A tyrosine on one strand of the target stands out in this site, because the starting nanobody leans on its ring from both CDR2 and CDR3. The target is a nuclear transport factor 2 family protein from Cyanophyceae. Every structure and binding effect described here is computed, however plausible, and none has been measured.

Target sequence: MLPATELRTLIKIAADACQTKNAKAFASLFTATGELIIPGYRFVGKEEIEQVTHSYLGACESVTITIQRIIVEGNQAVVEWVWSSVEKETGKQTYAENAIVVNFKAGAIARWREYSDKKTVNRKP

Starting nanobody: QVQLQESGGGLVQAGGSLRLSCAASGNIFGLSLFGWYRQAPGKEREFVASILSKHNIKYADSVKGRFTISRDNAKNTVYLQMNSLKPEDTAVYYCAVTKPGDVFGGDDHAYWGQGTQVTVSS

Backbone model:
Amino acid sequence: MLPATELRTLIKIAADACQTKNAKAFASLFTATGELIIPGYRFVGKEEIEQVTHSYLGACESVTITIQRIIVEGNQAVVEWVWSSVEKETGKQTYAENAIVVNFKAGAIARWREYSDKKTVNRKP
Amino acid sequence: QVQLQESGGGLVQAGGSLRLSCAASGNIFGLSLFGWYRQAPGKEREFVASILSKHNIKYADSVKGRFTISRDNAKNTVYLQMNSLKPEDTAVYYCAVTKPGDVFGGDDHAYWGQGTQVTVSS
């Protein structure tokens, strides 16, 4: 069982991978059978996680994540963060207040389950 | 901009089979959610099947076991194999796709094809 500081560091690395649009870095944090679960969808294994993350981040001009807090208990964490992104084709802005339940196994992410309160806001002229 | 073209519709006897195709063109990056929907005269459009990945395939209860959705990523084409067709399957079938930027946000922003008619005679 890793110390809480190491689990917090893994979560910060995940956020940075998203902000730098590095889907491979994000997927590399997962176990070989790791799960990424978002509303309505479940992705299993590094390859599928990298593919979906690449597709989503590739559509974004920019991604900014502000971590609000990280609660750690044993080999689990709950992350609250704010996601802000701008879509390349349209300039559409998305704000999402996410709660993420993360389960760790052997120093990697075994499950990343997101709950999302999302708003889409167009940039004011 | 994404454009969708359905094909493969037609007239078929009950118990027969048809295979619908939906070819996507335009700016599609990687993994996109494709769906098939249908609308019979005088009824609301209803969900038939969707595919995002091999772990993310869904079917309406009315078609489960008879219809199979699949995709060919190299061709940006999705298919609906329809077996054991019934007169109740008669409808215009539409393909829809949600771009990667919209798939995870919960918005209903989808691009739609023009539709292809499927008629199942008894």
């Amino acid at each position: 069982m890793l110390p809480a500081t190491e689990l917090r560091t893994l979560i910060k690395i995940a956020a940075d991978a998203c902000q730098t649009k590095n889907a491979k870095a994000f997927a590399s944090l997962f176990t070989a059978t790791g799960e990424l679960i978002i509303p309505g969808y479940r992705f299993v294994g590094k390859e599928e996680i990298e593919q979906v993350t690449h597709s989503y981040l590739g559509a974004c001009e920019s991604v900014t994540i502000t971590i609000q807090r990280i609660i750690v208990e044993g080999n689990q964490a709950v992350v609250e963060w704010v996601w802000s992104s701008v879509e390349k084709e349209t300039g559409k802005q998305t704000y999402a207040e996410n709660a993420i339940v993360v389960n760790f196994k052997a120093g990697a992410i075994a499950r990343w389950r997101e709950y999302s309160d999302k708003k889409t806001v167009n940039r004011k002229p | 901009q994404v454009q969708l073209q359905e094909s493969g519709g037609g007239l078929v006897q009950a118990g027969g089979s048809l295979r619908l195709s939906c070819a996507a063109s335009g700016n599609i990056f990687g993994l996109s959610l494709f769906g098939w929907y249908r609308q019979a005269p005088g009824k609301e459009r209803e969900f038939v099947a969707s595919i995002l990945s091999k772990h993310n395939i869904k079917y309406a209860d009315s078609v489960k076991g008879r219809f199979t959705i699949s995709r060919d990523n190299a061709k940006n084409t999705v298919y609906l194999q329809m077996n054991s067709l019934k007169p109740e399957d008669t409808a215009v079938y539409y393909c829809a796709v949600t771009k990667p930027g919209d798939v995870f946000g919960g918005d209903d922003h989808a691009y739609w094809g023009q539709g292809t008619q499927v008629t199942v005679s008894s």

Numbering runs sequentially along each chain, without an antibody scheme. The tyrosine is target Y41, part of a hydrophobic patch with I38 and F43 on strands and V52 and Y56 on a helix. Each step makes replacements in the binder and is compared with the working design, the best so far.

In the first step, F29N and V103A together are predicted to diminish binding. Binder F29 in CDR1 only grazes target S55, while V103 in CDR3 rests on target Y41. The variant has no reliable pose. Both replacements remove hydrophobic surface, but their effects cannot be separated.

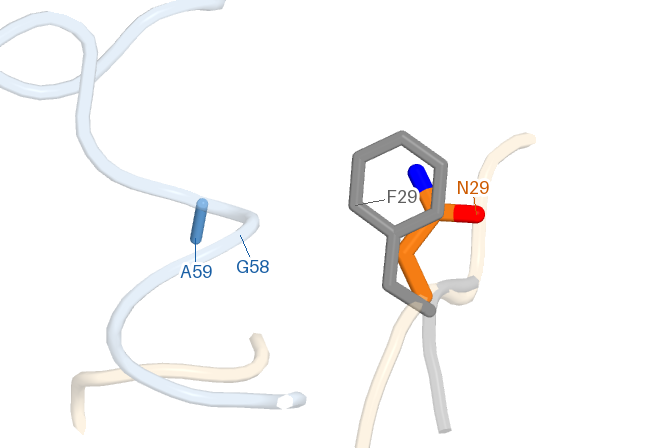
F29N near target G58 and A59, with the variant laid onto the earlier pose, the old side chain gray, the new one orange and target residues blue. Only one of the repeated predictions is pictured each time, with dashes for its possible hydrogen bonds; some don't hold up in repeat predictions, and the text doesn't count them.

With N56Q, predicted binding is weaker. Binder N56 in CDR2 lies against target Y41 and hydrogen-bonds to the backbone of R42. Glutamine keeps the amide but adds a carbon, and the pose becomes uncertain. A partner as fixed as a strand backbone probably demands a particular reach.

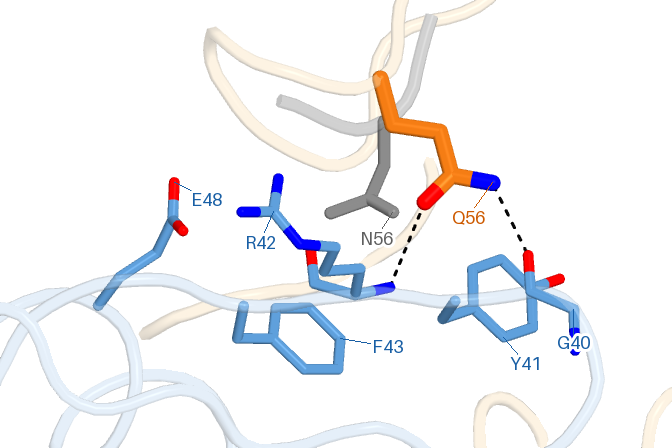
N56Q beside target Y41, R42 and F43.

F104Y leaves predicted binding about the same. Binder F104 in CDR3 sits among target I38, Y41, F43, V52 and Y56. Tyrosine keeps I38 and Y56, gives up the rest, and bonds through its backbone to target K118. The changes may offset each other, and phenylalanine stays.

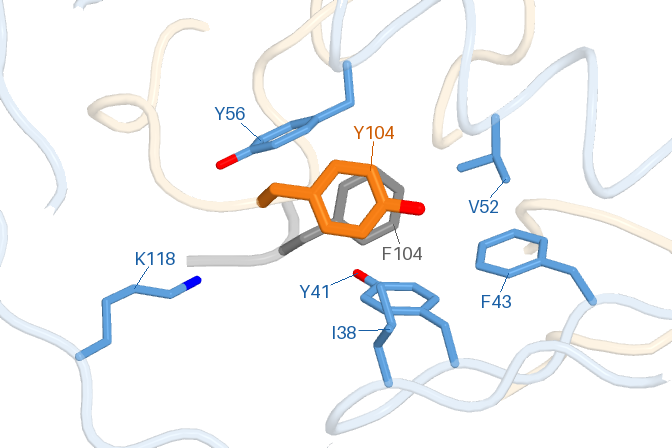
F104Y among target I38, Y41, F43, V52, Y56 and K118.

K54R also makes little difference to predicted binding. Either positive side chain at this CDR2 position hardly reaches target E48, so lysine is kept.

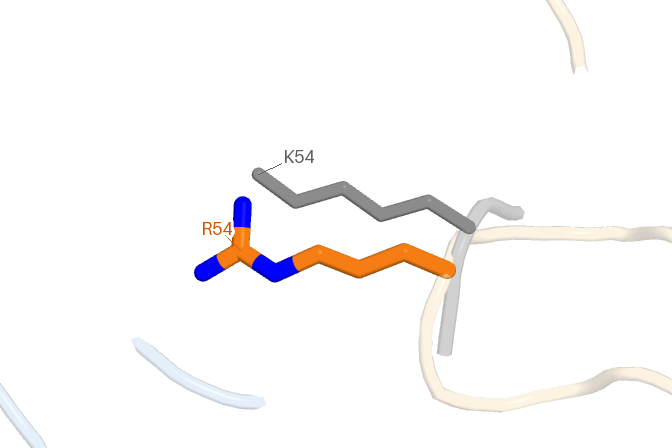
K54R, with no target residue near enough to draw.

The pair N56D and K99Y is predicted to diminish binding. Aspartate lacks the hydrogen-bond donor that binder N56 can offer the target's R42 backbone, and tyrosine cannot make the salt bridge from CDR3's K99 to target E89. No dependable pose emerges, and either loss could be responsible.

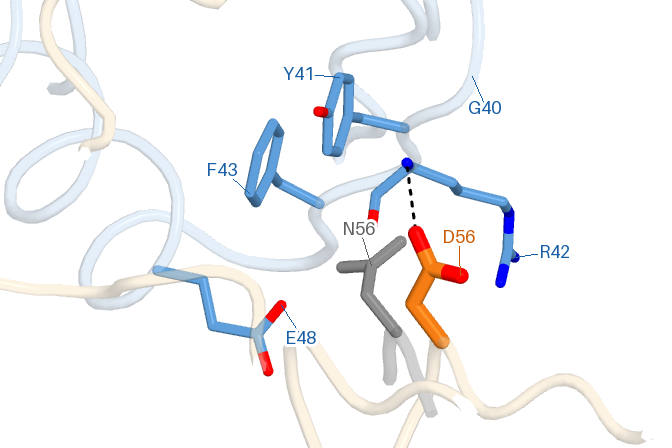
N56D beside target Y41, R42 and F43.

After D107E, predicted binding is essentially unchanged. Binder D107 in CDR3 forms a salt bridge with target K92, whereas glutamate finds no lasting partner. That bridge therefore seems to contribute little. The starting sequence remains the working design.

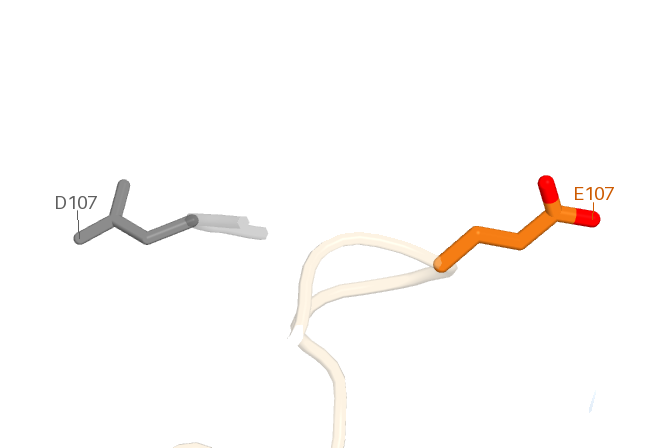
D107E, with the old binder laid onto the new pose and no target residue near enough to draw.

Together, L52M and P100V make predicted binding much stronger. In CDR2, methionine covers target Y41 and F43 as leucine did. In CDR3, valine keeps proline's contact with target S55 and adds Y56. Elsewhere, binder F29 settles on target G58, and the backbones of binder K54 and H55 bond to target E48. A flexible methionine and release from proline's ring may let the loops seat better, though neither replacement is tested alone. Both enter the working design.

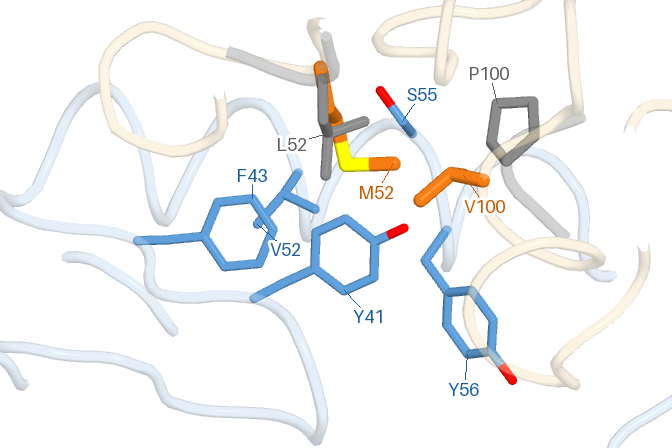
L52M and P100V against target Y41, F43, V52, S55 and Y56.

Predicted binding is much weaker with F29L and N56G. Binder F29 now lies on the target helix at S55 and G58, where leucine would offer less flat surface. Glycine removes the side chain that meets target Y41 and R42. The pose is unresolved, so the blame cannot be divided.

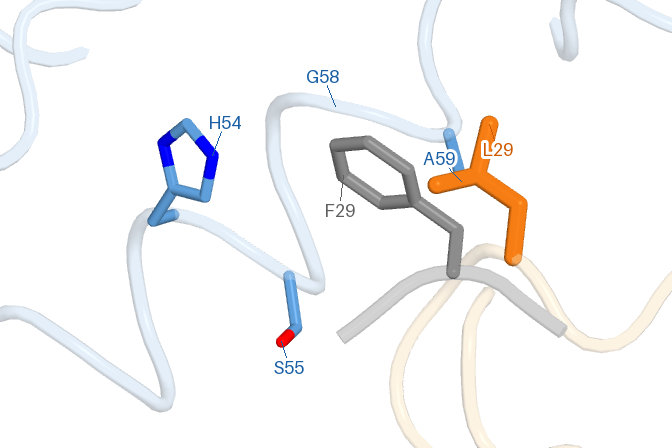
F29L near target H54, S55, G58 and A59.

L31M with H55W is predicted to diminish binding. In CDR1, methionine preserves leucine's contacts with target Q51, V52 and S55 and also reaches F43. In CDR2, tryptophan still rests on target V44 and E48 but loses histidine's hydrogen bonds to E48. Binder S53 also stops packing on that glutamate, and K54 loses its backbone bond to it. The added packing apparently cannot pay for the disturbed polar network.

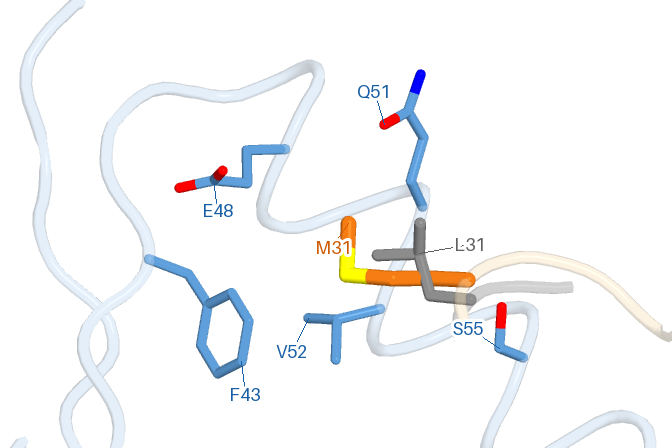
L31M near target F43, E48, Q51, V52 and S55.

For G30T, predicted binding is weaker. Binder G30 in CDR1 scarcely meets target S55, while threonine packs on Q51 and makes a backbone bond to S55. However, the bond from binder K54 to target E48 disappears. A side chain here may nudge the neighboring loop out of place.

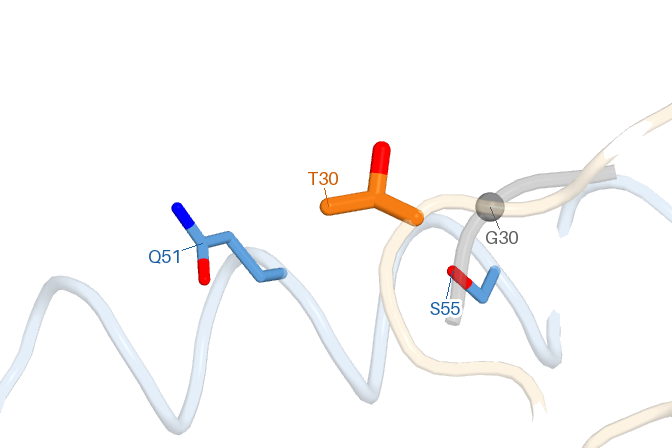
G30T beside target Q51 and S55.

Combining N56H and F104W is predicted to diminish binding sharply. Histidine puts a ring where the binder's small amide meets the target strand, and tryptophan enlarges the side chain in the hydrophobic patch. Either could crowd the interface, but with no trustworthy pose this is conjecture.

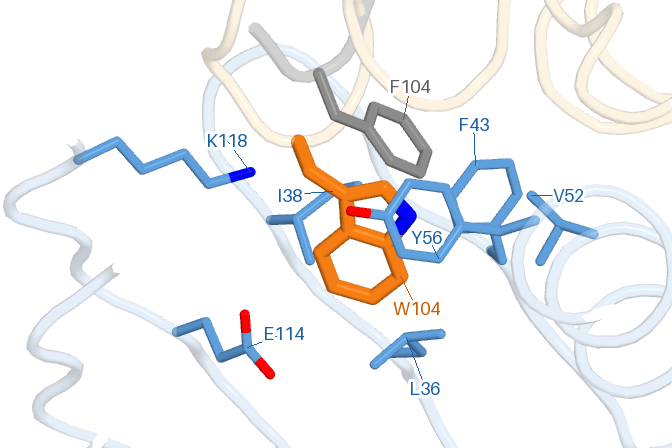
F104W among target I38, F43, V52, Y56 and K118.

When F104W is paired with G30A, predicted binding is again much weaker. Alanine gains a backbone bond to target S55. Tryptophan keeps target I38, V52 and Y56 and bonds through its backbone to K118, but leaves Y41 and F43. Although binder L33 now packs on target Y41, binder K54 and H55 lose their backbone bonds to target E48. This partly echoes G30T, so tryptophan need not be the sole cause. The working design still carries only L52M and P100V.

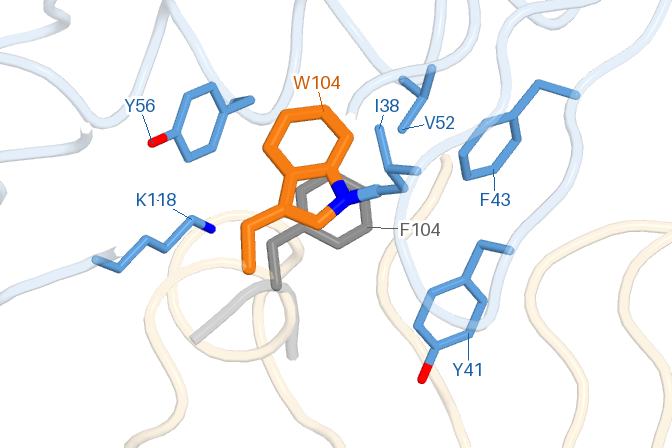
F104W near target I38, Y41, F43, V52, Y56 and K118.

G101H is predicted to boost binding. Binder G101 in CDR3 just brushes target Y56. Histidine packs against target Y56, A59 and E87 and hydrogen-bonds to the Y56 backbone. A polar ring seems to suit this previously unfilled space between helix and strand, and it joins the working design.

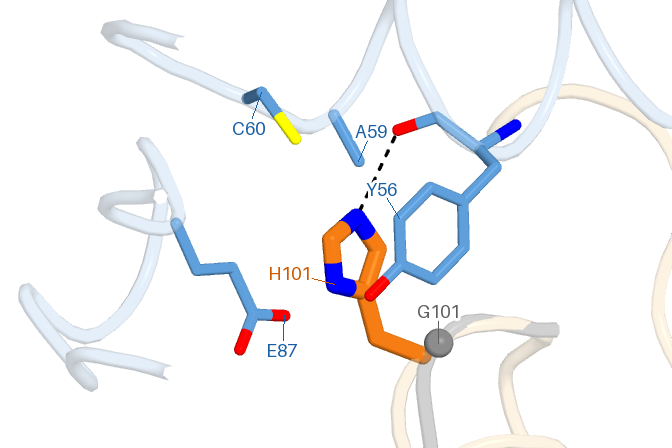
G101H beside target Y56, A59, C60 and E87.

With L33H and H101Y, predicted binding is stronger still. In CDR1, histidine packs on target Y41, which leucine hardly reached. Tyrosine gives up the bond to the target's Y56 backbone but extends the packing to C60, V86, K92 and T94. It hydrogen-bonds to the side chains of target S85 and T94 and the backbones of S85, E87 and K92. Binder K99 also gains a salt bridge to target E87. The contacts suggest that tyrosine matters most, but it is not tested alone. Both replacements are carried forward.

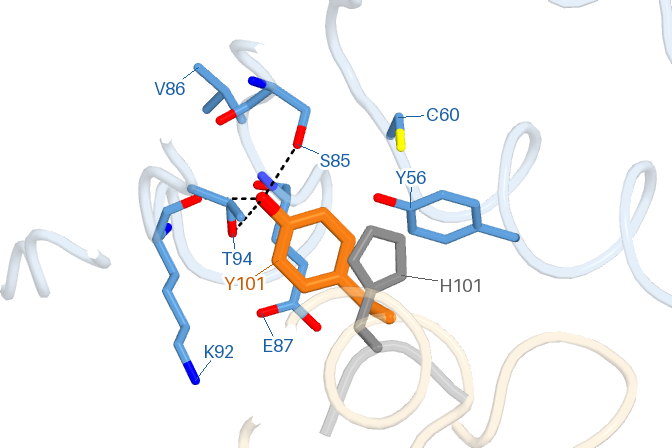
H101Y among target Y56, C60, S85, V86, E87, K92 and T94.

H55N leaves predicted binding about level. Asparagine reproduces histidine's packing on target V44 and E48 and its hydrogen bonds to E48, while binder Y101 adds packing on target S85. Hydrogen bonding appears to matter more here than a ring does. Histidine is retained.

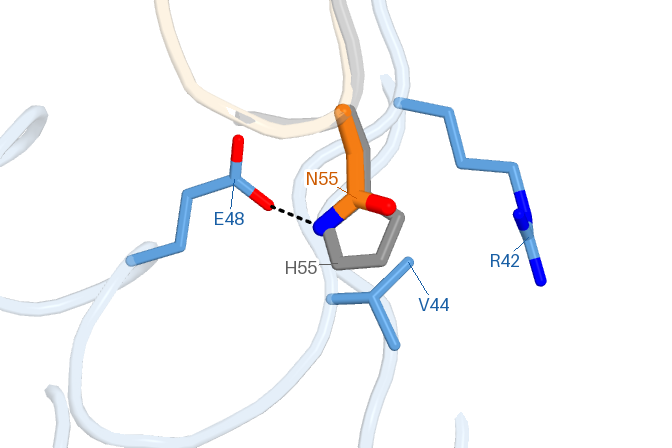
H55N near target R42, V44 and E48.

The best design overall carries L33H, L52M, P100V and G101Y. Its predicted binding is much stronger than that of the start, and its interface is modelled with confidence.

Final nanobody: QVQLQESGGGLVQAGGSLRLSCAASGNIFGLSHFGWYRQAPGKEREFVASIMSKHNIKYADSVKGRFTISRDNAKNTVYLQMNSLKPEDTAVYYCAVTKVYDVFGGDDHAYWGQGTQVTVSS

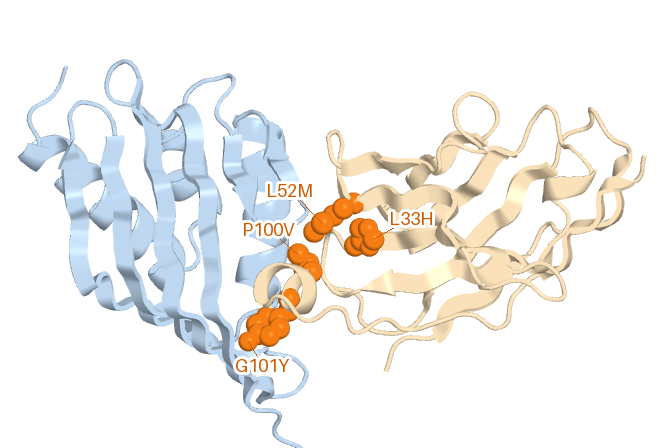
The final complex, with the target pale blue, the binder pale orange and side chains that differ from the start as orange spheres.

For this target, the predictions favor hydrophobic cover over I38, Y41, F43, V52 and Y56, supplied by binder M52, V100, V103 and F104, with H33 beside them and F29 and L31 along the target helix. They favor a polar aromatic at binder position 101, where tyrosine reaches from the helix to the strands. Target E48 is best met by the backbone and modest hydrogen-bonding side chains of binder residues 53 to 55, and the target's R42 backbone by asparagine at binder position 56. Binder K99 complements target E87 and E89, while the charge pair at binder position 107 appears dispensable.

The predictions argue against replacing binder N56, adding a side chain at G30, or putting tryptophan at 55 or 104, although only N56Q and G30T show these penalties in isolation. Above all, they disfavor extra contacts that come at the cost of the hydrogen bonds to target E48.